Researcher: A helical proline lies at the heart of this site on an archaeal precorrin-3B C(17)-methyltransferase, and a nanobody is set against it.

The target sequence is: MGVLLLQSRDNRGRLYIVSTGPGNLLHMTPRALKALGEAECVIGNGFYLDLVMPMLAGKEVIRSSMGREVDRAKKALALAEDRIVAMVSGGDAGIYGMASIVLEVAERSGTAVPVEVVPGITAAVSAASRLGSPLSGDYVTMSLSDLLTPWEEIERRLDLAFQMRVPVVLYNPRSRGRPHNLGAAIGIARRHLPAETPVGVVRNAYREGEERLITTLGEFEDHFAFVDMHSIVFVGGEETRIWRDEGDERGIITPRGYHRKYVY

The starting nanobody is: QVQLQESGGGLVQAGGSLRLSCAASGSISSMVLLGWYRQAPGKQRELVAVIVGEFIYYADSVKGRFTISRDNAKNTVYLQMDSLRPEDTAVYYCNAAKGSGPSTIYWGQGTQVTVSS

The two are predicted to dock like this:
């Protein structure tokens, strides 16, 4: 662990893994902004580097493509031996982000480079805020990407997750390369949940082109075209409900259970 | 579309003070970032100070000596520079951003600050 203020006055090398949150600089934490300000070199995927571009002037910027995560981690750790390096990671770096692979590489190399994971607002949380309070308590997060996890294992996990009847968040729900995984996941959900189960989708939470959709599990297939690689899908749990007011959908609510003890 | 114009640079002896101003041609109240950068001869442009929302960051080399501020009514960003040192000699640039895209990031032309021994 590296904490800049606790290091010796002669030790400059360190790596920050900086969470960008969902969109612009205003959704980054002050700690993340400070880490970016201190960095001499910033490395990351081009999409996330562009989100923080106003902070990058005068810094060495290393753009890396999808699929090069191991090489990116190795390069960041090597550069951090004698300088302050920031690696940007979308949302929260610890949730389907770069933190795990960087730490694995650091562990295997035996490096003495201090590494700090700087947290951020993960997509489940940022997207949920656009729907109301669809999560509230216990929930399950799943990714539908079968890049690193065999689809059969994802299916088994989905079946178990939907049996819990708590809200389920689906990351990576649909893309050009994986257009069918969403349909398979929803088919599994229908085995365990009624057709009226609320479903919410948020595209581009806190970014240009933000849109939301509120529907039900039984109707959702008609809306699969809405869902893309920048979407988060919420399948409600047993008590999740859609709040409607004069025909308008105000949001999605999963109650915490106060109604069992109190009147309101 | 927003133009930024710096002023207030000049020659000053070490230990002195200068106040830089950056006048914007449009509203700064909606900017996500307002800042000052500098570029010394033969070096890359470096961050001096930024305002992001209510958060303010200063480079370690200027912390305690420089103060960034804004006046939304005048659409102006300031950099108060106290206890100046020869190593503060640089062209100082005002910066503003409305968002992340290139067309939403604005730079001034720069103003020279020279600090003599």
């Amino acid at each position: 662990m590296g904490v800049l203020l606790l290091q010796s006055r002669d030790n400059r090398g360190r790596l920050y893994i900086v969470s960008t949150g969902p969109g612009n600089l205003l959704h980054m934490t002050p700690r993340a902004l400070k880490a970016l300000g201190e960095a001499e070199c910033v490395i990351g995927n081009g999409f996330y580097l562009d989100l923080v571009m106003p902070m990058l002037a005068g810094k060495e910027v290393i753009r890396s493509s999808m699929g090069r995560e191991v090489d990116r981690a190795k390069k960041a750790l090597a550069l951090a031996e004698d300088r302050i390096v920031a690696m940007v990671s979308g949302g929260d770096a610890g949730i389907y982000g770069m933190a795990s692979i960087v730490l694995e590489v650091a562990e295997r190399s035996g490096t003495a480079v201090p590494v700090e994971v700087v947290p951020g607002i993960t997509a489940a949380v940022s997207a949920a805020s656009r729907l109301g309070s669809p999560l509230s308590g216990d929930y399950v997060t799943m990714s539908l990407s079968d890049l690193l996890t065999p689809w059969e294992e994802i299916e088994r996990r989905l079946d178990l997750a939907f049996q819990m009847r708590v809200p389920v968040v689906l990351y990576n729900p649909r893309s050009r390369g994986r257009p069918h995984n969403l349909g398979a996941a929803i088919g599994i959900a229908r085995r365990h949940l009624p057709a009226e189960t609320p479903v919410g989708v948020v595209r581009n939470a806190y970014r240009e082109g933000e849109e939301r959709l509120i529907t039900t599990l039984g109707e959702f297939e008609d809306h699969f075209a809405f869902v893309d690689m920048h979407s988060i899908v919420f399948v409600g749990g047993e008590e999740t409900r859609i709040w409607r007011d004069e025909g308008d959908e105000r949001g999605i609510i999963t109650p915490r259970g106060y109604h069992r003890k109190y009147v309101y | 579309q927003v133009q930024l114009q710096e002023s207030g640079g000049g020659l000053v002896q070490a230990g002195g003070s200068l106040r830089l101003s950056c006048a914007a041609s449009g509203s700064i109240s909606s900017m996500v970032l307002l800042g000052w950068y500098r570029q010394a001869p033969g070096k890359q442009r470096e961050l001096v100070a930024v305002i992001v929302g209510e958060f303010i960051y200063y480079a370690d080399s200027v912390k305690g000596r420089f103060t960034i501020s804004r006046d939304n009514a005048k659409n102006t960003v300031y950099l108060q520079m106290d206890s100046l040192r020869p190593e503060d000699t640089a062209v100082y640039y005002c910066n503003a951003a409305k968002g992340s895209g290139p067309s939403t990031i604005y730079w001034g032309q720069g103003t020279q600050v020279t600090v003599s021994s």

Modeller: That proline is target P54, covered by binder L33, A97 and I105, while the binder's CDR2 reaches the helix carrying target K34. Numbering is sequential along each chain, with no antibody scheme. Every structure and binding effect here is computed, not measured.

Researcher: The starting design is the incumbent, our running best. What does Y57W/S100I do to it?

Modeller: The pair is predicted to be strongly deleterious. In CDR2, Y57 lies against target K34 and G37 and hydrogen-bonds to the G37 and E38 backbone. In CDR3, S100 touches target L51 and bonds to its backbone. Both mutations remove a hydroxyl and add bulk, but the variant has no reliable pose, and neither can be blamed individually.

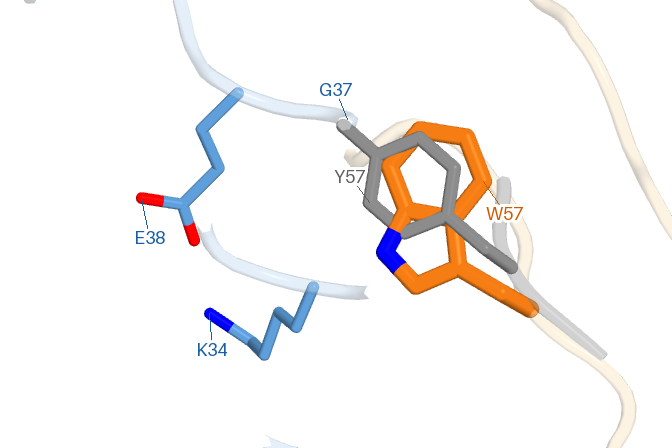
Y57W near target K34, G37 and E38, with the old side chain gray, the new one orange and target residues blue. Only one of the repeated predictions is pictured each time, with dashes for its possible hydrogen bonds; some don't hold up in repeat predictions, and the text doesn't count them.

Researcher: And Y57E alone?

Modeller: It is predicted to be strongly deleterious too, with no dependable placement of the nanobody. Glutamate might pair with target K34, but it probably suffers from replacing a largely nonpolar side chain with negative charge near target E38.

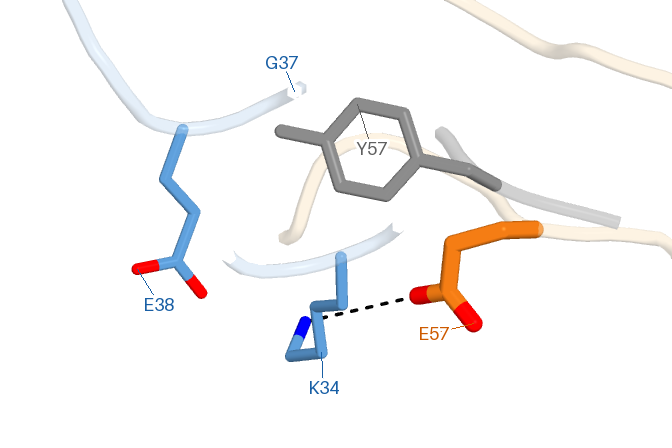
Y57E beside target K34, G37 and E38.

Researcher: What about Y57G/S100T?

Modeller: Together they are predicted to be severely deleterious, and the binding mode becomes uncertain. Glycine leaves no side chain to cover target K34, while threonine keeps a hydroxyl but adds a branch near target L51. Either could be responsible.

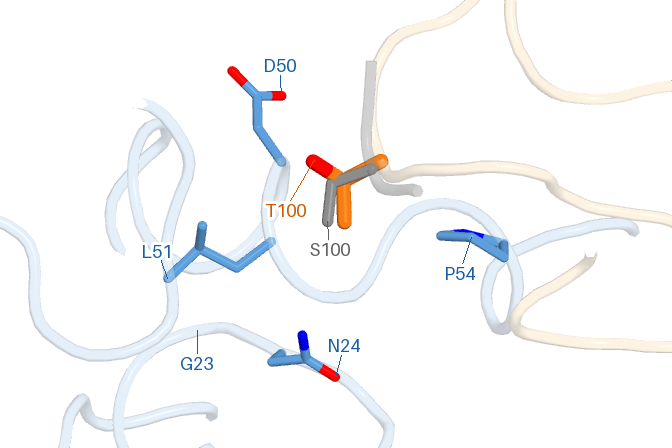
S100T with target G23, N24, D50, L51 and P54.

Researcher: The next trial is S100F.

Modeller: This mutation is predicted to be strongly deleterious. Phenylalanine cannot make serine's hydrogen bond to target L51, and no convincing complex emerges. Perhaps CDR3, as arranged in this design, needs that bond or cannot seat the ring.

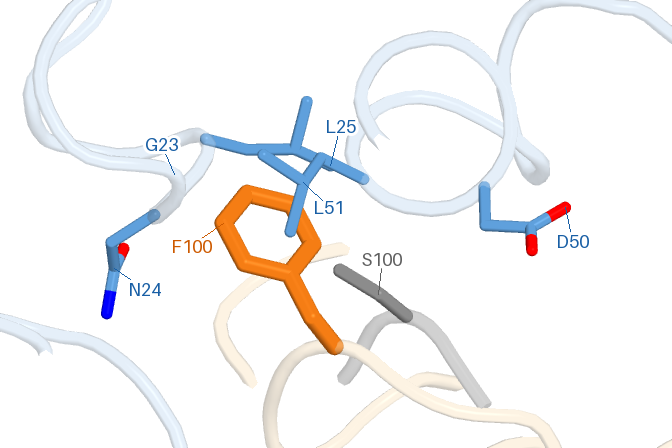
S100F among target G23, N24, L25, D50 and L51.

Researcher: How does V52Y in CDR2 fare?

Modeller: It is predicted to be highly deleterious. The binder's valine nestles against target L25 and L33, a compact hydrophobic fit. Tyrosine may be too large there, though the variant's pose is too uncertain to show a clash.

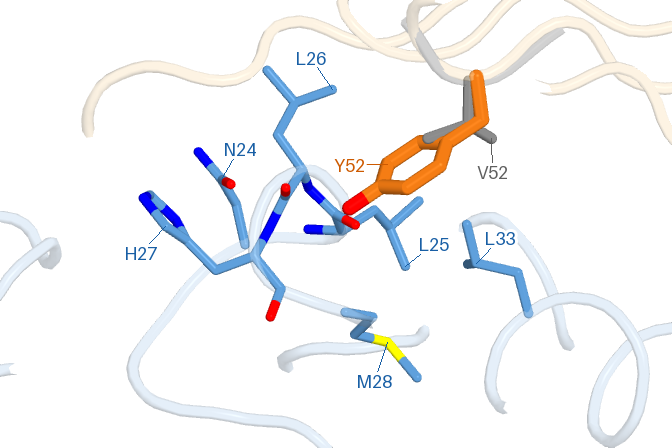
V52Y laid onto the earlier design's pose, near target L25, L26, M28 and L33.

Researcher: And N95K, at the base of CDR3?

Modeller: That is predicted to be deleterious. Asparagine only grazes target P54, whereas lysine rests on it and bonds to its backbone. Meanwhile, the backbone hydrogen bond between binder R45 and target G58 disappears. One possible cost is bringing an unpaired charge to a nonpolar patch.

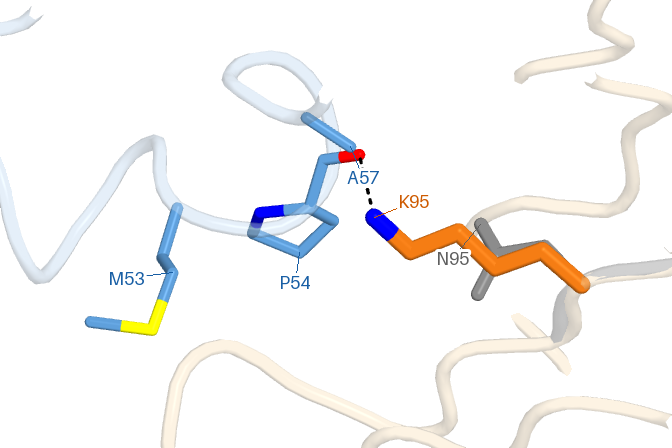
N95K beside target M53, P54 and A57.

Researcher: What happens with L33I in CDR1?

Modeller: The swap is predicted to be strongly deleterious. Binder L33 fits against target L25, P54 and M55, and with isoleucine no trustworthy pose is found. The two are equally large and similarly hydrophobic, so branching next to the backbone may be the problem.

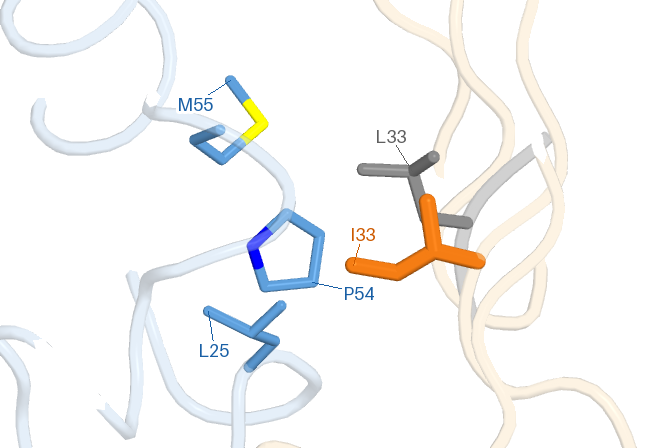
L33I against target L25, P54 and M55.

Researcher: And S103Y in CDR3?

Modeller: S103Y is predicted to be beneficial and becomes the incumbent. Serine has no lasting contact, but tyrosine lies against target L25, L51 and P54 and hydrogen-bonds to the backbone of G23, L25 and L51. A ring tipped with a hydroxyl seems to suit nonpolar side chains bordered by accessible backbone. The gain comes despite lost contacts, including binder L33 with target L25 and binder R45 with target G58.

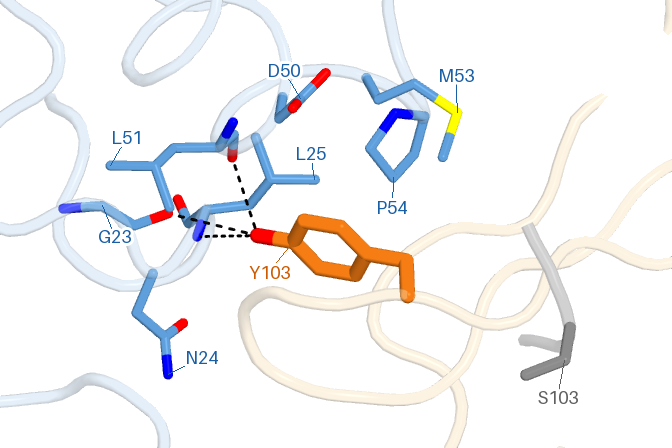
S103Y with target G23, L25, L51 and P54, the old binder laid onto the new pose.

Researcher: On that background, what does V32I in CDR1 do?

Modeller: It is predicted to be neutral, so it is not kept. Isoleucine retains valine's contacts with target L25 and L26 and adds N24. However, binder Y103 loses its packing on target L25 and its bond to G23, so gains and losses may cancel.

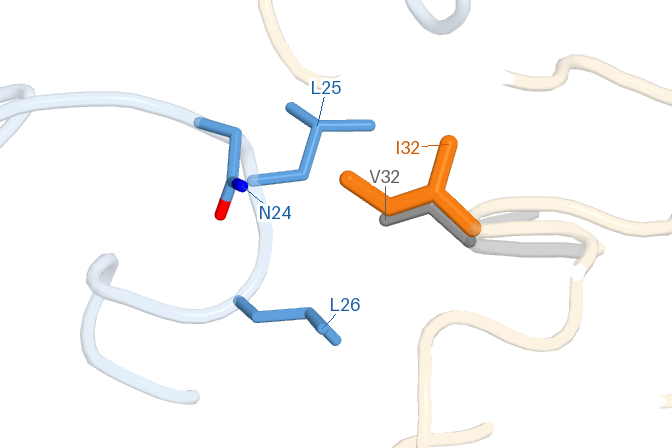
V32I next to target N24, L25 and L26.

Researcher: How about S100R/Y103Q?

Modeller: The combination is predicted to be strongly deleterious. Where serine only brushes the target, arginine reaches target F47, D50 and L51 and bonds to the F47 backbone. Glutamine, though, holds none of the tyrosine's contacts. That loss is a plausible cause, but this trial cannot separate the mutations.

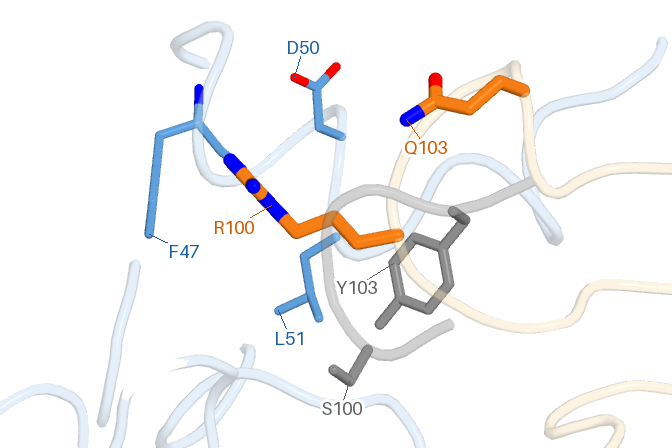
Y103Q and S100R with target F47, D50 and L51, the old binder laid onto the new pose.

Researcher: And F55L/Y103W?

Modeller: These are predicted to be strongly deleterious together. In CDR2, F55 spans target P30, L33 and K34, while leucine reaches only P30. Tryptophan still meets target L25 and P54 and bonds to the D50 and L51 backbone, but lacks tyrosine's bonds to G23 and L25. Either reduced coverage or altered bonding could explain the result.

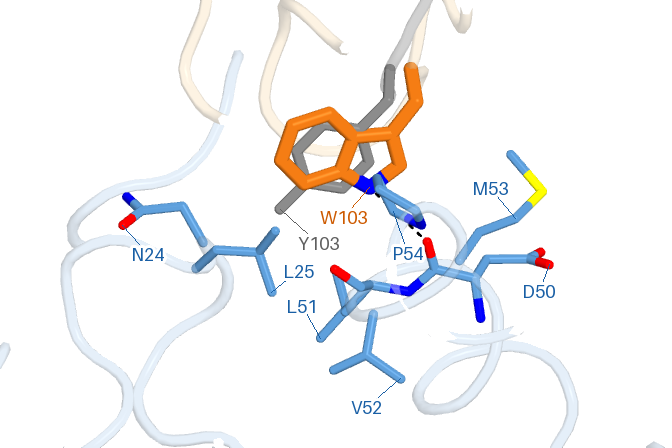
Y103W among target L25, D50, L51 and P54.

Researcher: What does Y57L do?

Modeller: It is predicted to be neutral, and the incumbent stays. Leucine keeps contact with target K34 but gives up the hydrogen bonds to G37 and E38. Binder D60 gains a salt bridge to target K34, though it also nears the like-charged E38. Those hydrogen bonds therefore look dispensable here, and nonpolar cover for K34 may matter more.

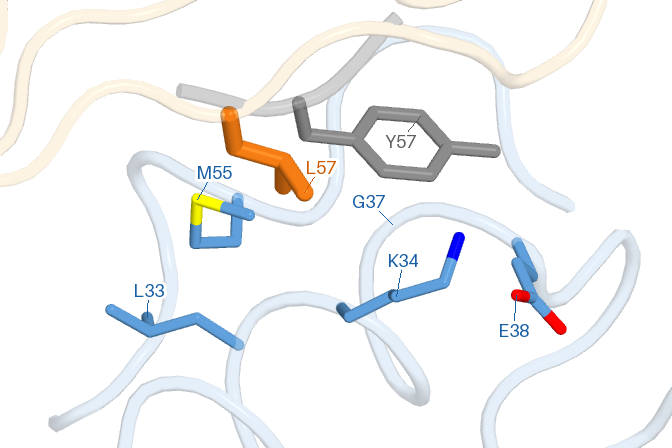
Y57L with target L33, K34, G37, E38 and M55.

Researcher: Next is N95Y/G101E, both in CDR3.

Modeller: The pair is predicted to be beneficial and is carried forward. Asparagine has no consistent contact in the incumbent, whereas Y95 covers target P54 and A57 and bonds to the P54 backbone, as lysine did, but without a charge. Replacing a glycine that hardly reaches the target, E101 meets target L51 and D50, despite sharing the latter's charge. Binder Y103 gains target M53 but loses its hold on G23 and L25. Neither mutation can take sole credit.

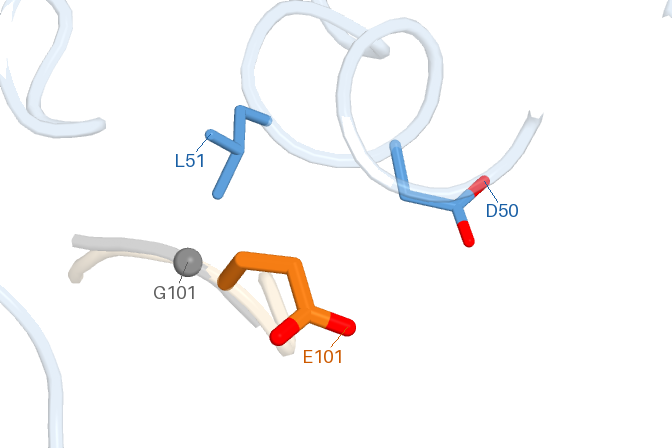
G101E beside target D50 and L51.

Researcher: What does S100F do on this incumbent?

Modeller: Here it is predicted to be beneficial, and it is kept. Serine now only skims the target, while phenylalanine settles against target G23, N24, L51 and R207. Binder E101 leaves target D50 and forms a salt bridge with R207. The same mutation was strongly deleterious in the starting design, so the intervening changes have probably repositioned CDR3 to accommodate the ring.

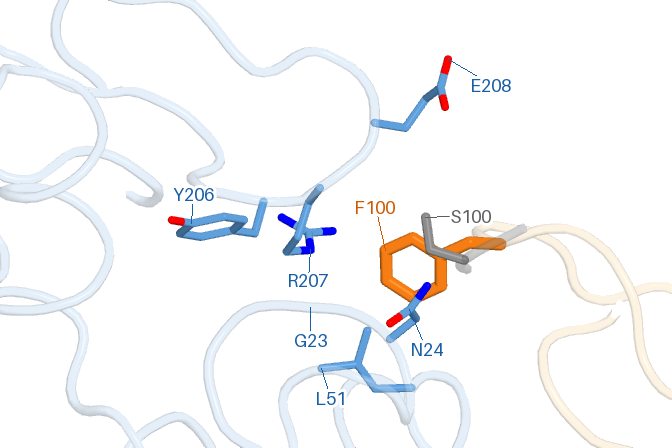
S100F among target G23, N24, L51, Y206, R207 and E208.

Researcher: And Y103Q by itself?

Modeller: It is predicted to be strongly deleterious. In the incumbent, Y103 packs against target N24, L51, M53 and P54 and bonds to the L25 and L51 backbone. With glutamine, no credible pose remains. An amide can form hydrogen bonds, but it apparently cannot replace the ring's broad surface and reach.

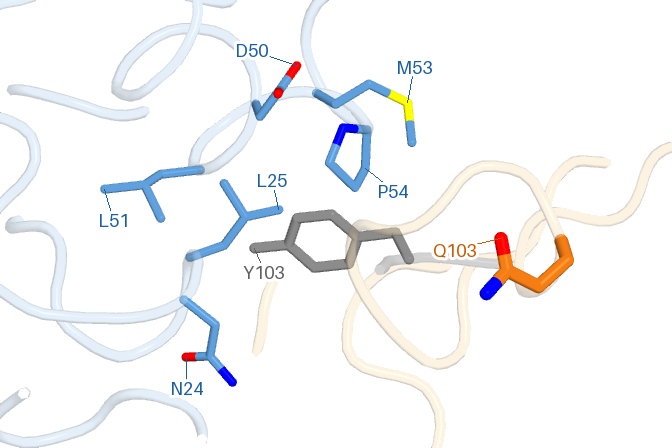
Y103Q laid onto the earlier design's pose, near target N24, L25, L51, M53 and P54.

Researcher: Which design comes out best overall?

Modeller: The one carrying N95Y/S100F/G101E/S103Y, all in CDR3. It is predicted to bind far better than the start, with a confidently modelled interface.

Its sequence is: QVQLQESGGGLVQAGGSLRLSCAASGSISSMVLLGWYRQAPGKQRELVAVIVGEFIYYADSVKGRFTISRDNAKNTVYLQMDSLRPEDTAVYYCYAAKGFEPYTIYWGQGTQVTVSS

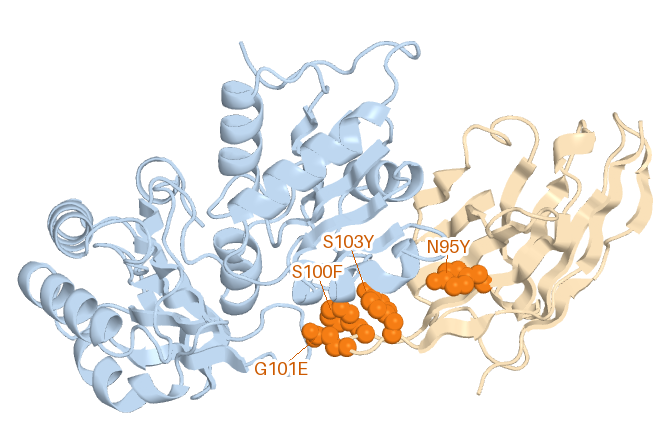
The whole final complex, with the target pale blue, the binder pale orange and side chains that differ from the start as orange spheres.

Researcher: What does this target want from a binder?

Modeller: The predictions favor nonpolar cover around target L25, L51 and P54, combined with hydrogen bonds to the target's backbone. Binder Y103 has the clearest support for both roles. Y95 extends that cover to target A57, and E101 pairs with target R207, although those two mutations appear only together. Phenylalanine at binder position 100 is favored only with the other CDR3 changes in place.

Elsewhere on the binder, the predictions favor leucine at 33 and compact valine at 52, with valine or isoleucine at 32 and tyrosine or leucine at 57. Keeping F55 is prudent, though its replacement is never isolated. They argue against isoleucine at 33, tyrosine at 52, glutamate at 57, lysine at 95 and glutamine at 103.